# Mutations at the interface between a minibinder and a putative HNH endonuclease

The binder covers a surface of a putative HNH endonuclease from Dolichocephalovirinae that comprises a loop near the middle of the sequence, a helix rich in aromatic and aliphatic residues, and the C-terminal helix. Nonpolar side chains lie among charged ones across this surface. The binder itself is a helical protein of 80 residues.

Target sequence: MLRADPAEMRRHVFFRDQGVCAMCKKRWLYLDDAWQADHIEPLFLAFGDLAYWEPENVQVLCTDPCHKQKSADDMRKYGFVLKLTREQKKPQERRRLAERLG

Starting binder sequence: NKRKEIRDRILELFKELESKDEQRYLFLLLEIYAGGGKEITEKDKEEIFEIGKEDYGFSDAEAKKIINAVTEILELLQSQ

This is the structural model for those sequences.
């Protein structure tokens, strides 16, 4: 599935969008140019559901400045929740909680 | 549009919680019920309240706020 293969997702989005940055409209000619496959909507609402990796939620952005700016905006808006999605050192807590709730 | 409004409300509910521990508890509950597809019952709400007090040391008010937040978020997610 395109959702499970980052390299295939990158190729798909590049050709779908003809290498054009969604923010500044600069056109990139080559797949290995300085652009990023960026998630339009960050994955925080997924709560672990990988279905949020749909190609419709991915866009072409210039690595600099567009992707840097978009990433900074996302961190400003969603940063506290995005940190929660990293699940650092919480597998025991989640397991214990799930067991008590039955 | 509707999806953005739901996102903004969910973020607002997280921000209304005063501590990182409360936000982490709410997030874990959402992983269980929303991510796991589990229906939340009135008995579950009683358990969530008691676990919050016993294991996380939340006050009655904090535990109640968390119950209200998880309930509203699950309703918002179902309304899509």
């Amino acid at each position: 599935m395109l959702r499970a293969d980052p390299a295939e997702m990158r190729r798909h989005v590049f050709f779908r969008d003809q290498g054009v940055c969604a923010m500044c409209k600069k056109r990139w000619l080559y797949l290995d140019d300085a652009w990023q496959a960026d998630h339009i909507e960050p994955l925080f609402l997924a709560f672990g559901d990988l279905a949020y990796w749909e190609p419709e939620n991915v866009q072409v952005l210039c690595t600099d400045p567009c992707h840097k700016q978009k990433s900074a905006d996302d961190m400003r808006k969603y940063g506290f929740v995005l940190k929660l999605t990293r699940e650092q050192k919480k597998p025991q807590e989640r397991r214990r909680l799930a067991e008590r709730l039955g | 549009n509707k999806r953005k409004e739901i996102r903004d409300r969910i973020l607002e509910l997280f921000k209304e919680l005063e501590s990182k521990d409360e936000q982490r508890y709410l997030f874990l509950l959402l992983e269980i019920y929303a991510g796991g597809g589990k229906e939340i019952t009135e008995k579950d709400k009683e358990e969530i309240f008691e676990i919050g007090k016993e294991d996380y040391g939340f006050s009655d008010a904090e535990a109640k706020k968390i119950i209200n937040a998880v309930t509203e978020i699950l309703e918002l997610l179902q309304s899509q």

All structures and effects described here are computed, and none comes from experiment. Each step introduces one or two mutations into the best design so far and is compared with that design.

## The central loop and the C-terminal helix

In step 1, A34V+E47K is predicted to make a better binder than the starting design. The starting design cannot be placed reliably on the target, so there are no earlier contacts to compare. In the variant, V34 on binder helix 2 rests against F47 and D49 of the target loop. K47 on binder helix 3 lies against target L101 and hydrogen bonds to its backbone. Valine adds nonpolar surface, and lysine can donate a hydrogen bond to a carbonyl where glutamate cannot. Either mutation could account for the gain, and both are carried forward.

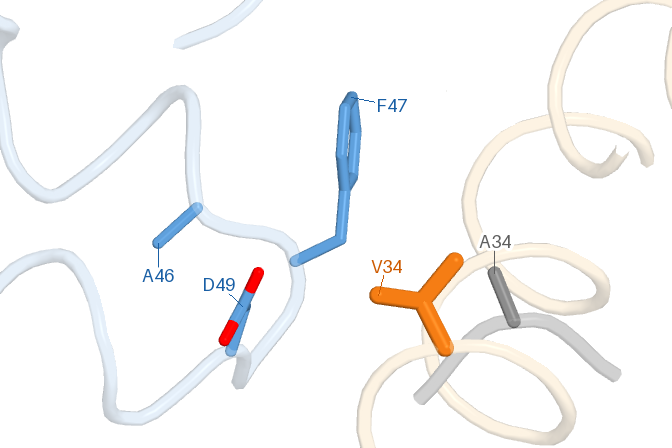
A34V beside target A46, F47 and D49, with the old side chain in gray, the new one in orange and target residues in blue. Here and below, any dashes link polar atoms that lie close in one sampled model; only those that persist from model to model count as bonds in the text.

In step 2, Y56K keeps predicted affinity at about the level of the best design so far. The tyrosine, on binder helix 3, hydrogen bonds to target E93, and the lysine forms a salt bridge with the same residue. One polar interaction appears to replace another of similar value, and Y56 is retained.

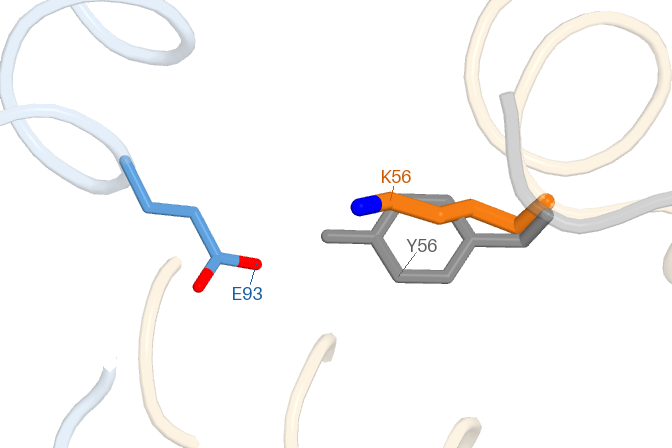
Y56K with target E93.

## The face of binder helix 1

The F14W+D55Q variant of step 3 is judged by the computation to bind worse than the best design so far. Beforehand, binder F14 sits among target F47, F80 and L84, and D55 on binder helix 3 forms a salt bridge with target R100. The variant has no dependable binding geometry. Tryptophan may be too large for the nonpolar site, and glutamine lacks the charge that pairs with arginine, but the two effects cannot be separated. Neither mutation is kept.

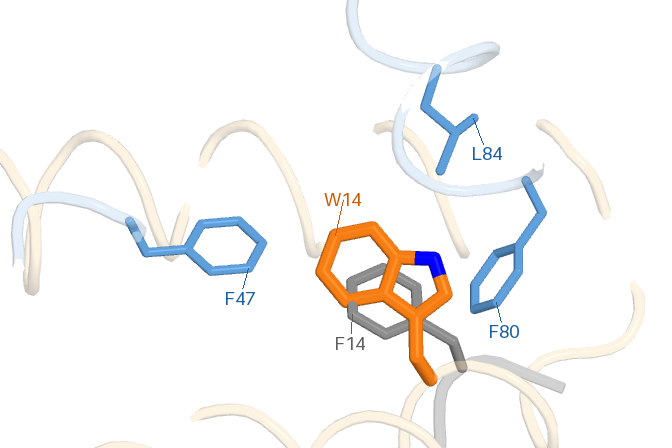
F14W among target F47, F80 and L84.

In step 4, the R3F variant shows poorer predicted recognition of the target than the best design so far. Binder R3 lies against target E41, whereas with phenylalanine the placement of the whole binder becomes uncertain. A positive side chain probably suits this acidic neighbor better than an aromatic ring does, and R3 stays.

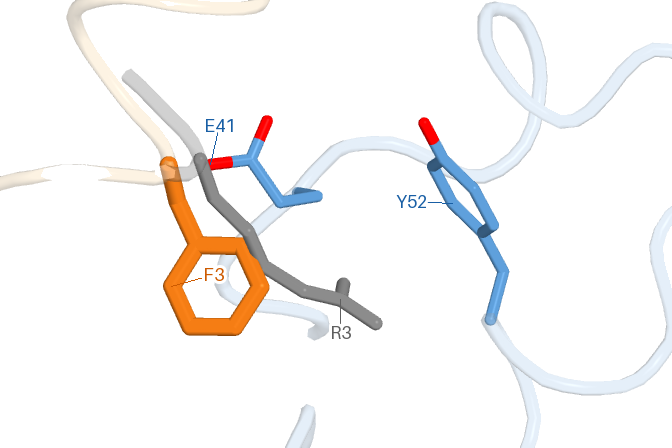
R3F near target E41 and Y52.

## Binder helix 4 and the target loop

When L77R is introduced in step 5, modelled binding improves. The leucine, on binder helix 4, has no consistent contact with the target. The arginine hydrogen bonds to the backbone of target L45 and A46, forms a salt bridge with D49 and lies against Y52. Its long side chain and flat, charged guanidinium group seem well matched to a site that offers carbonyls, a carboxylate and an aromatic ring. Elsewhere, binder R3 gains a salt bridge with target E41, and binder R24 meets target Q88. L77R is carried forward.

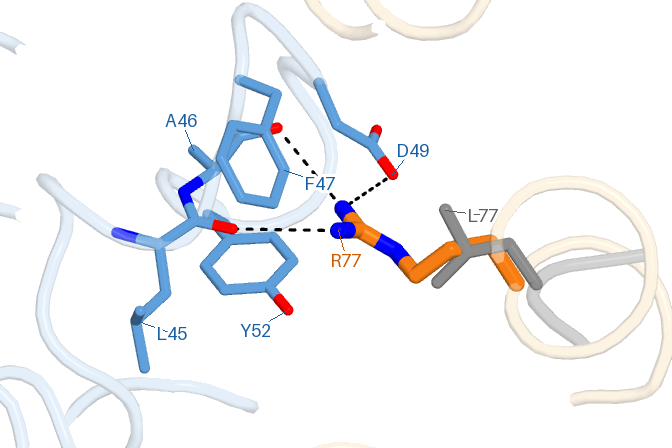
L77R with target L45, A46, F47, D49 and Y52.

One would expect the R77K variant of step 6 to bind more weakly than the best design so far. Lysine preserves the salt bridge with target D49 but loses the backbone hydrogen bonds to L45 and A46 and the contact with Y52. Binder R3 also gives up its salt bridge with target E41 and comes to touch target Y52. Because the charge is unchanged, the comparison suggests that the shape and hydrogen bonding of arginine matter here. R77 is retained.

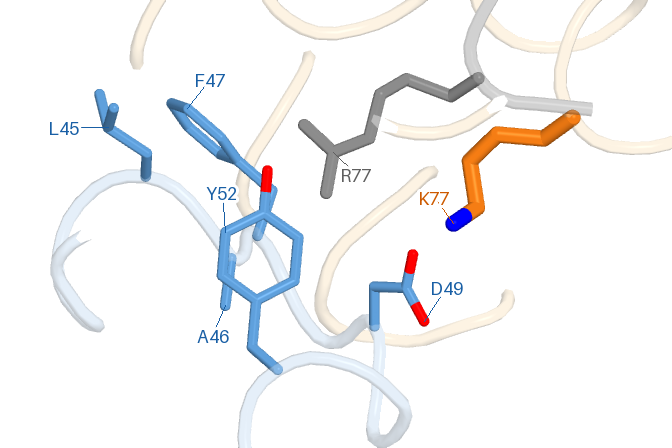
R77K beside target L45, A46, D49 and Y52.

In step 7, K47W+R77V is predicted to leave a far poorer binder than the best design so far. The mutations remove both the lysine that bonds to the backbone of target L101 and the arginine that engages the target loop, and no reliable complex emerges. Valine cannot reproduce the polar contacts of R77, which is a plausible cause given step 6, although the bulky tryptophan may also contribute. Both are discarded.

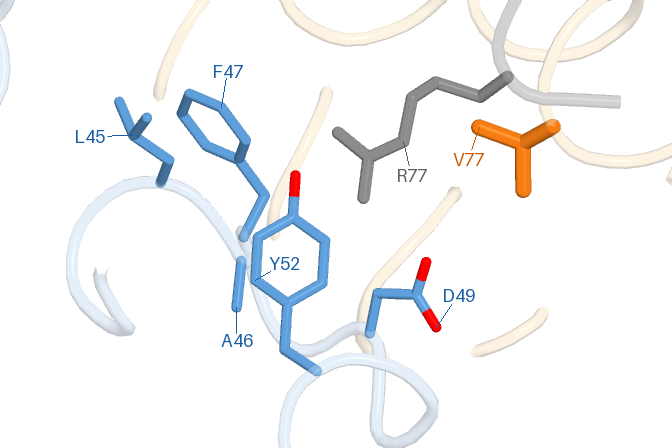
R77V near target L45, A46, D49 and Y52.

## Contacts along the target helices and around F47

With the best design so far as the baseline, I51Q lowers predicted affinity in step 8. The isoleucine, on binder helix 3, fits against target L97, R100 and L101. Glutamine still touches L97 and R100 and adds a hydrogen bond to R100, but it no longer contacts L101. Nearby, binder I48 moves against target L101 and binder K47 bonds to the backbone of target R100. Farther away, binder R3 loses its salt bridge, and binder R24 and F27 part from target Q88 and V81, respectively. The new hydrogen bonds apparently do not repay the cost of placing a polar amide beside leucines, so I51 stays.

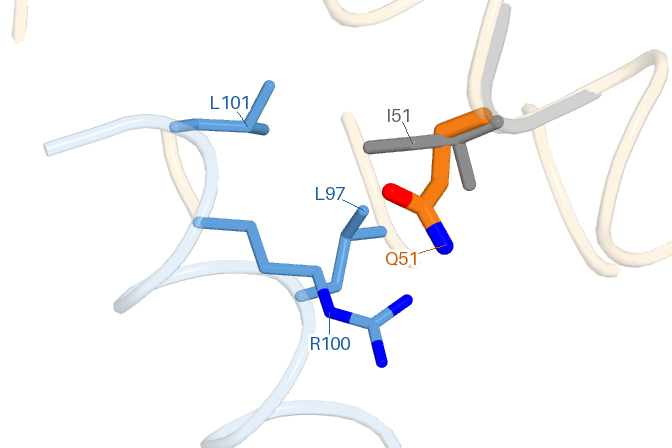
I51Q against target L97, R100 and L101.

The Q23L variant of step 9 is computed to bind worse than the best design so far. On binder helix 2, glutamine and leucine both rest on target L84, while binder F27 loses its contact with target V81 in the variant. A leucine might seem the natural partner for another leucine, and the contacts at position 23 do not explain the decline. A small shift around binder F27 is one possibility. Q23 is retained.

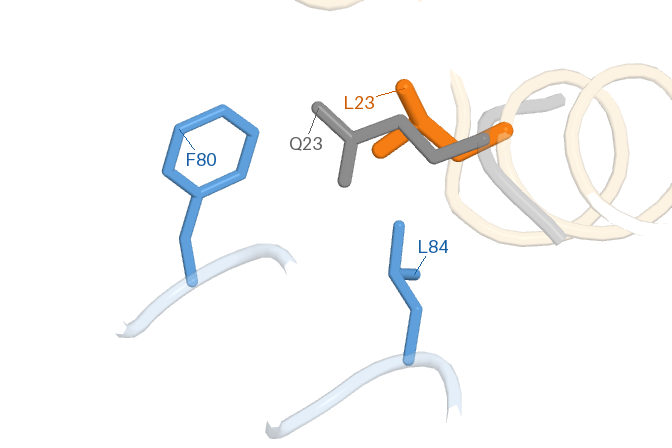
Q23L next to target F80 and L84.

In step 10, predicted recognition by the L30V variant is about equal to that of the best design so far. Both side chains reach target F47 from binder helix 2. With valine, binder L11 and R77 gain contacts with the target loop, while binder E31 and V34 lose touch with target F47 and binder R3 loses its salt bridge. These changes may roughly cancel, and L30 remains.

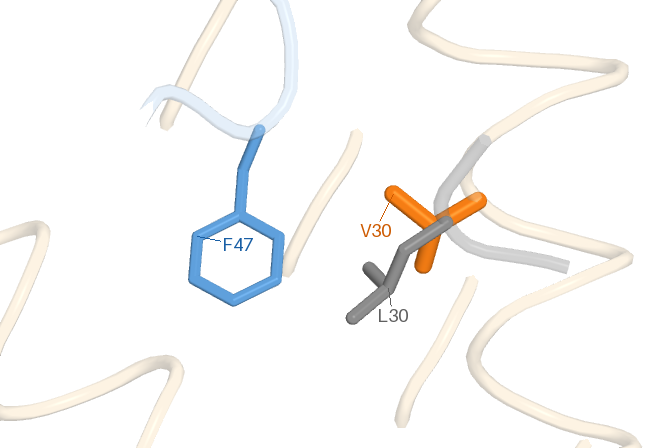
L30V with target F47.

When L11V is introduced in step 11, predicted binding is improved. On binder helix 1, valine contacts target Y78 and F80 just as leucine does. The differences lie elsewhere: binder D8 gains a hydrogen bond to target Y78, while binder R3 loses its salt bridge with target E41 and binder R24 leaves target Q88. The shorter side chain may let helix 1 settle more favorably against the aromatic residues, although the contacts do not establish this. L11V is carried forward.

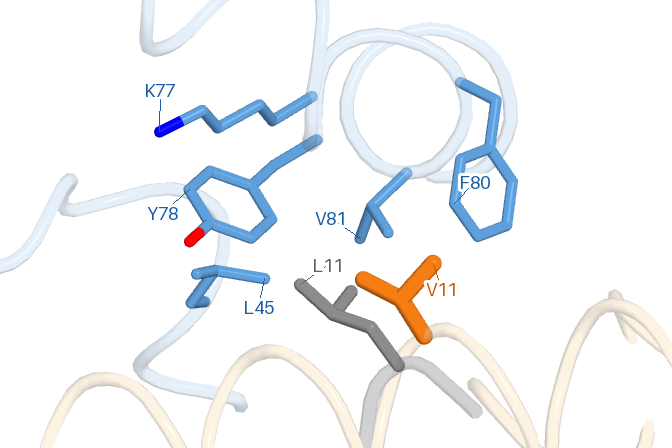
L11V with target L45, K77, Y78, F80 and V81.

One would expect the R24T+F27D variant of step 12 to bind far more weakly than the best design so far. Both positions are on binder helix 2. R24 forms salt bridges with target E87 and E93 and bonds to the E87 backbone, whereas threonine only touches target Q88. Binder F27 nestles among target F47, V81, L84 and T85, whereas aspartate makes only a hydrogen bond to T85. Binder R77 also loses a hydrogen bond to target Y52. A carboxylate in a largely nonpolar pocket is likely to be costly, but this step does not separate that cost from the loss of the arginine. Neither mutation is kept.

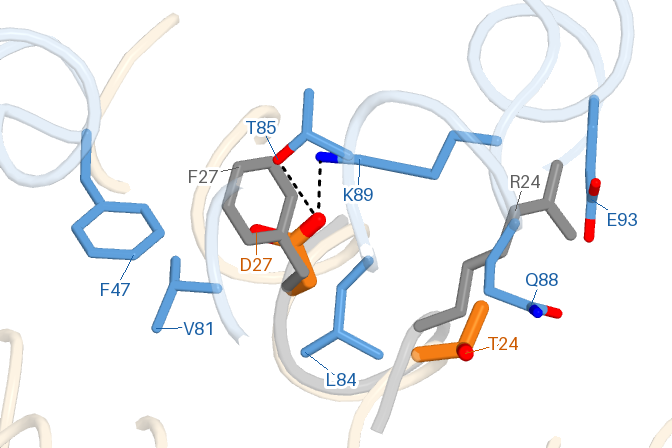
R24T+F27D with target residues including F47, V81, L84, T85, Q88 and E93.

In step 13, I48V is predicted to leave binding essentially unchanged. Either side chain, on binder helix 3, only grazes target L101, so removing a methyl group presumably costs little. The best design so far keeps I48.

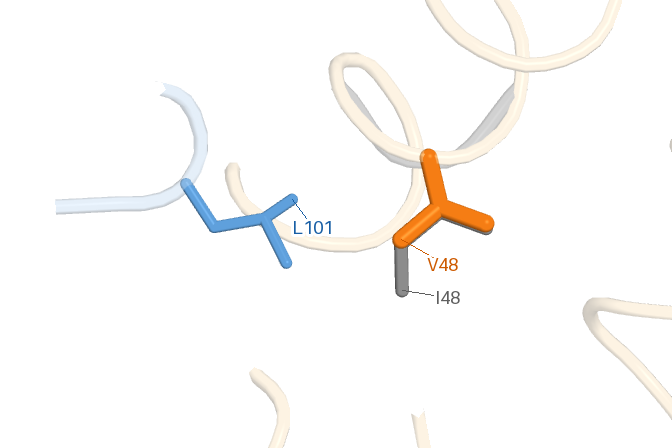
I48V near target L101.

In step 14, L30F lowers computed affinity relative to the best design so far. Phenylalanine contacts target F47 as leucine does, but binder V34 loses its contact with that ring and binder D8 loses its hydrogen bond to target Y78. New contacts appear from binder R3, F14 and K38 to target Y52, V81 and L101, respectively. Together with the neutral result for valine, this suggests that position 30 accepts a smaller aliphatic residue, while a large ring displaces its neighbors. L30 is retained.

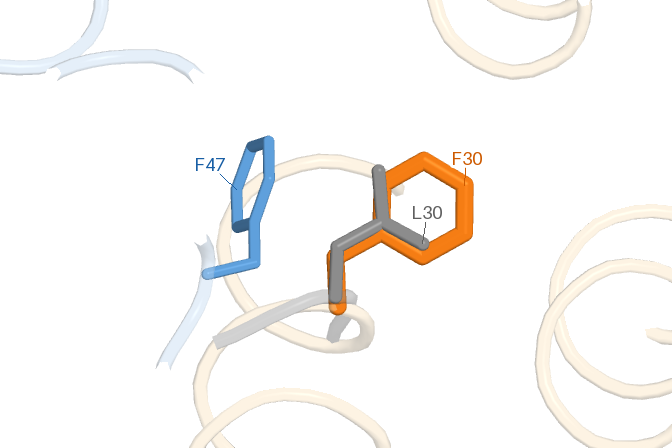
L30F with target F47.

## Binder helices 2 and 3 between the loop and the target C terminus

The K47Q variant of step 15 is judged about equivalent to the best design so far in predicted binding. Binder K47 lies against target L101 and bonds to its backbone, whereas glutamine only brushes target R100 and L101. Binder I32 also loses contact with L101. The lysine's hydrogen bond therefore seems to contribute little in this design, though the step does not test a return to the original glutamate. K47 stays.

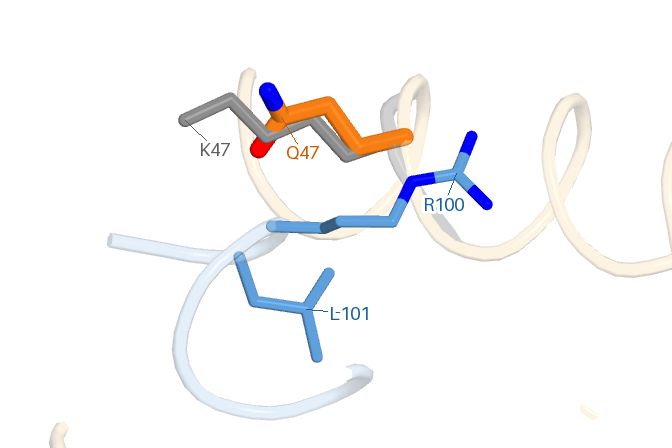
K47Q beside target R100 and L101.

In step 16, modelled recognition by the V34H variant is poorer than in the best design so far. Valine rests on target F47, while histidine instead touches target D49 and hydrogen bonds to it. Binder I10 loses its contact with target F47 as well. As with I51Q, an added hydrogen bond appears to be a poor exchange for nonpolar contact. V34 is retained.

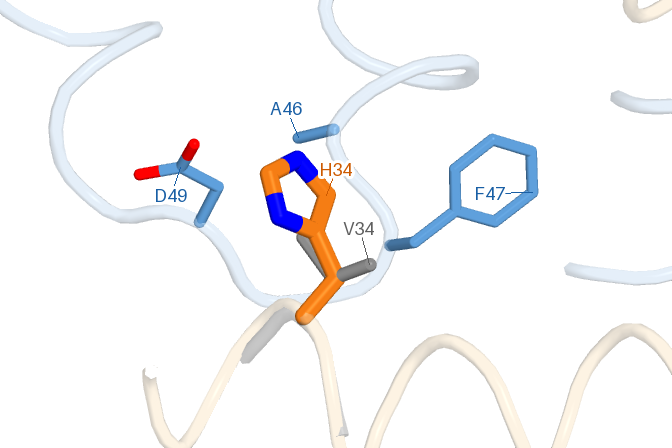
V34H with target A46, F47 and D49.

When R24H+I32V is introduced in step 17, predicted binding is left essentially unchanged. Histidine gives up the arginine's salt bridges with target E87 and E93, but it touches Q88 and E93 and hydrogen bonds to E93. At binder position 32, valine preserves the contacts of isoleucine with target L97, A98 and L101. Binder K38 gains a hydrogen bond to the backbone of target G102. Unless the mutations offset each other, the salt bridges of R24 seem replaceable, which hints that F27D is the more damaging mutation in step 12. The pair is not adopted.

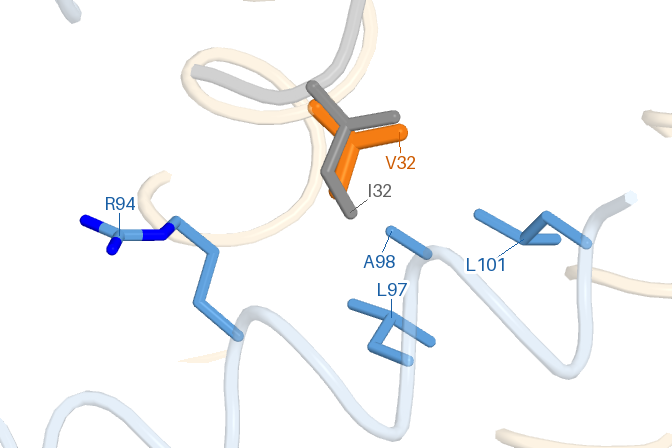
I32V among target R94, L97, A98 and L101.

One would expect the E31M variant of step 18 to bind more tightly than the best design so far. The glutamate, on binder helix 2, touches target F47 and R94 and forms a salt bridge with R94. Methionine loses that salt bridge, keeps contact with both residues and also reaches target G48. Binder R7 gains contact with target P42, while binder D8 loses its hydrogen bond to target Y78. A flexible nonpolar chain probably suits the space beside F47 better than a carboxylate, which must shed water to sit there. E31M is kept.

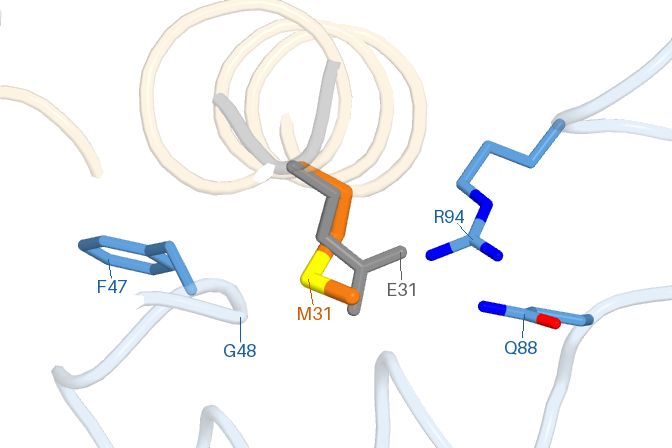
E31M with target F47, G48, Q88 and R94.

## The complete interface

The best design overall carries L11V+E31M+A34V+E47K+L77R. It is predicted to bind far better than the starting design, and its interface is modelled with confidence.

Final binder sequence: NKRKEIRDRIVELFKELESKDEQRYLFLLLMIYVGGGKEITEKDKEKIFEIGKEDYGFSDAEAKKIINAVTEILELRQSQ

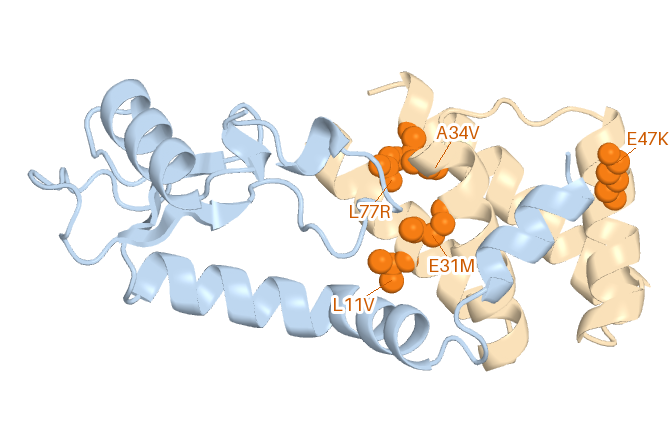
The final complex, with the target in pale blue, the binder in pale orange and the side chains that differ from the start as orange spheres.

The predictions favor a binder that surrounds target F47 with nonpolar side chains. Binder I10, F14, F27, L30, M31 and V34 all contact this residue, and binder G35 forms a backbone hydrogen bond with it. Binder F14 and F27 also reach the target helix bearing F80, V81 and L84, while binder V11 meets target Y78 and F80. Fit appears to matter more than bulk: valine is preferred to leucine at binder position 11, leucine or valine to phenylalanine at 30, methionine to glutamate at 31, and valine to histidine at 34. A second nonpolar patch joins binder I32 and I51 to target L97 and L101, with an aliphatic residue favored at 51.

Around these patches, the predictions favor arginine at binder position 77, where it engages the target loop backbone, D49 and Y52 in a way that lysine does not reproduce. They also favor keeping binder R3 and Q23 over the nonpolar replacements tried. Binder positions 47, 48 and 56 tolerate the single mutations tested, as do 24 and 32 in the R24H+I32V pair. The changes to avoid are those that crowd target F47, place charge in the pocket beside it, trade nonpolar contact for a new hydrogen bond, or remove the arginine that holds the loop.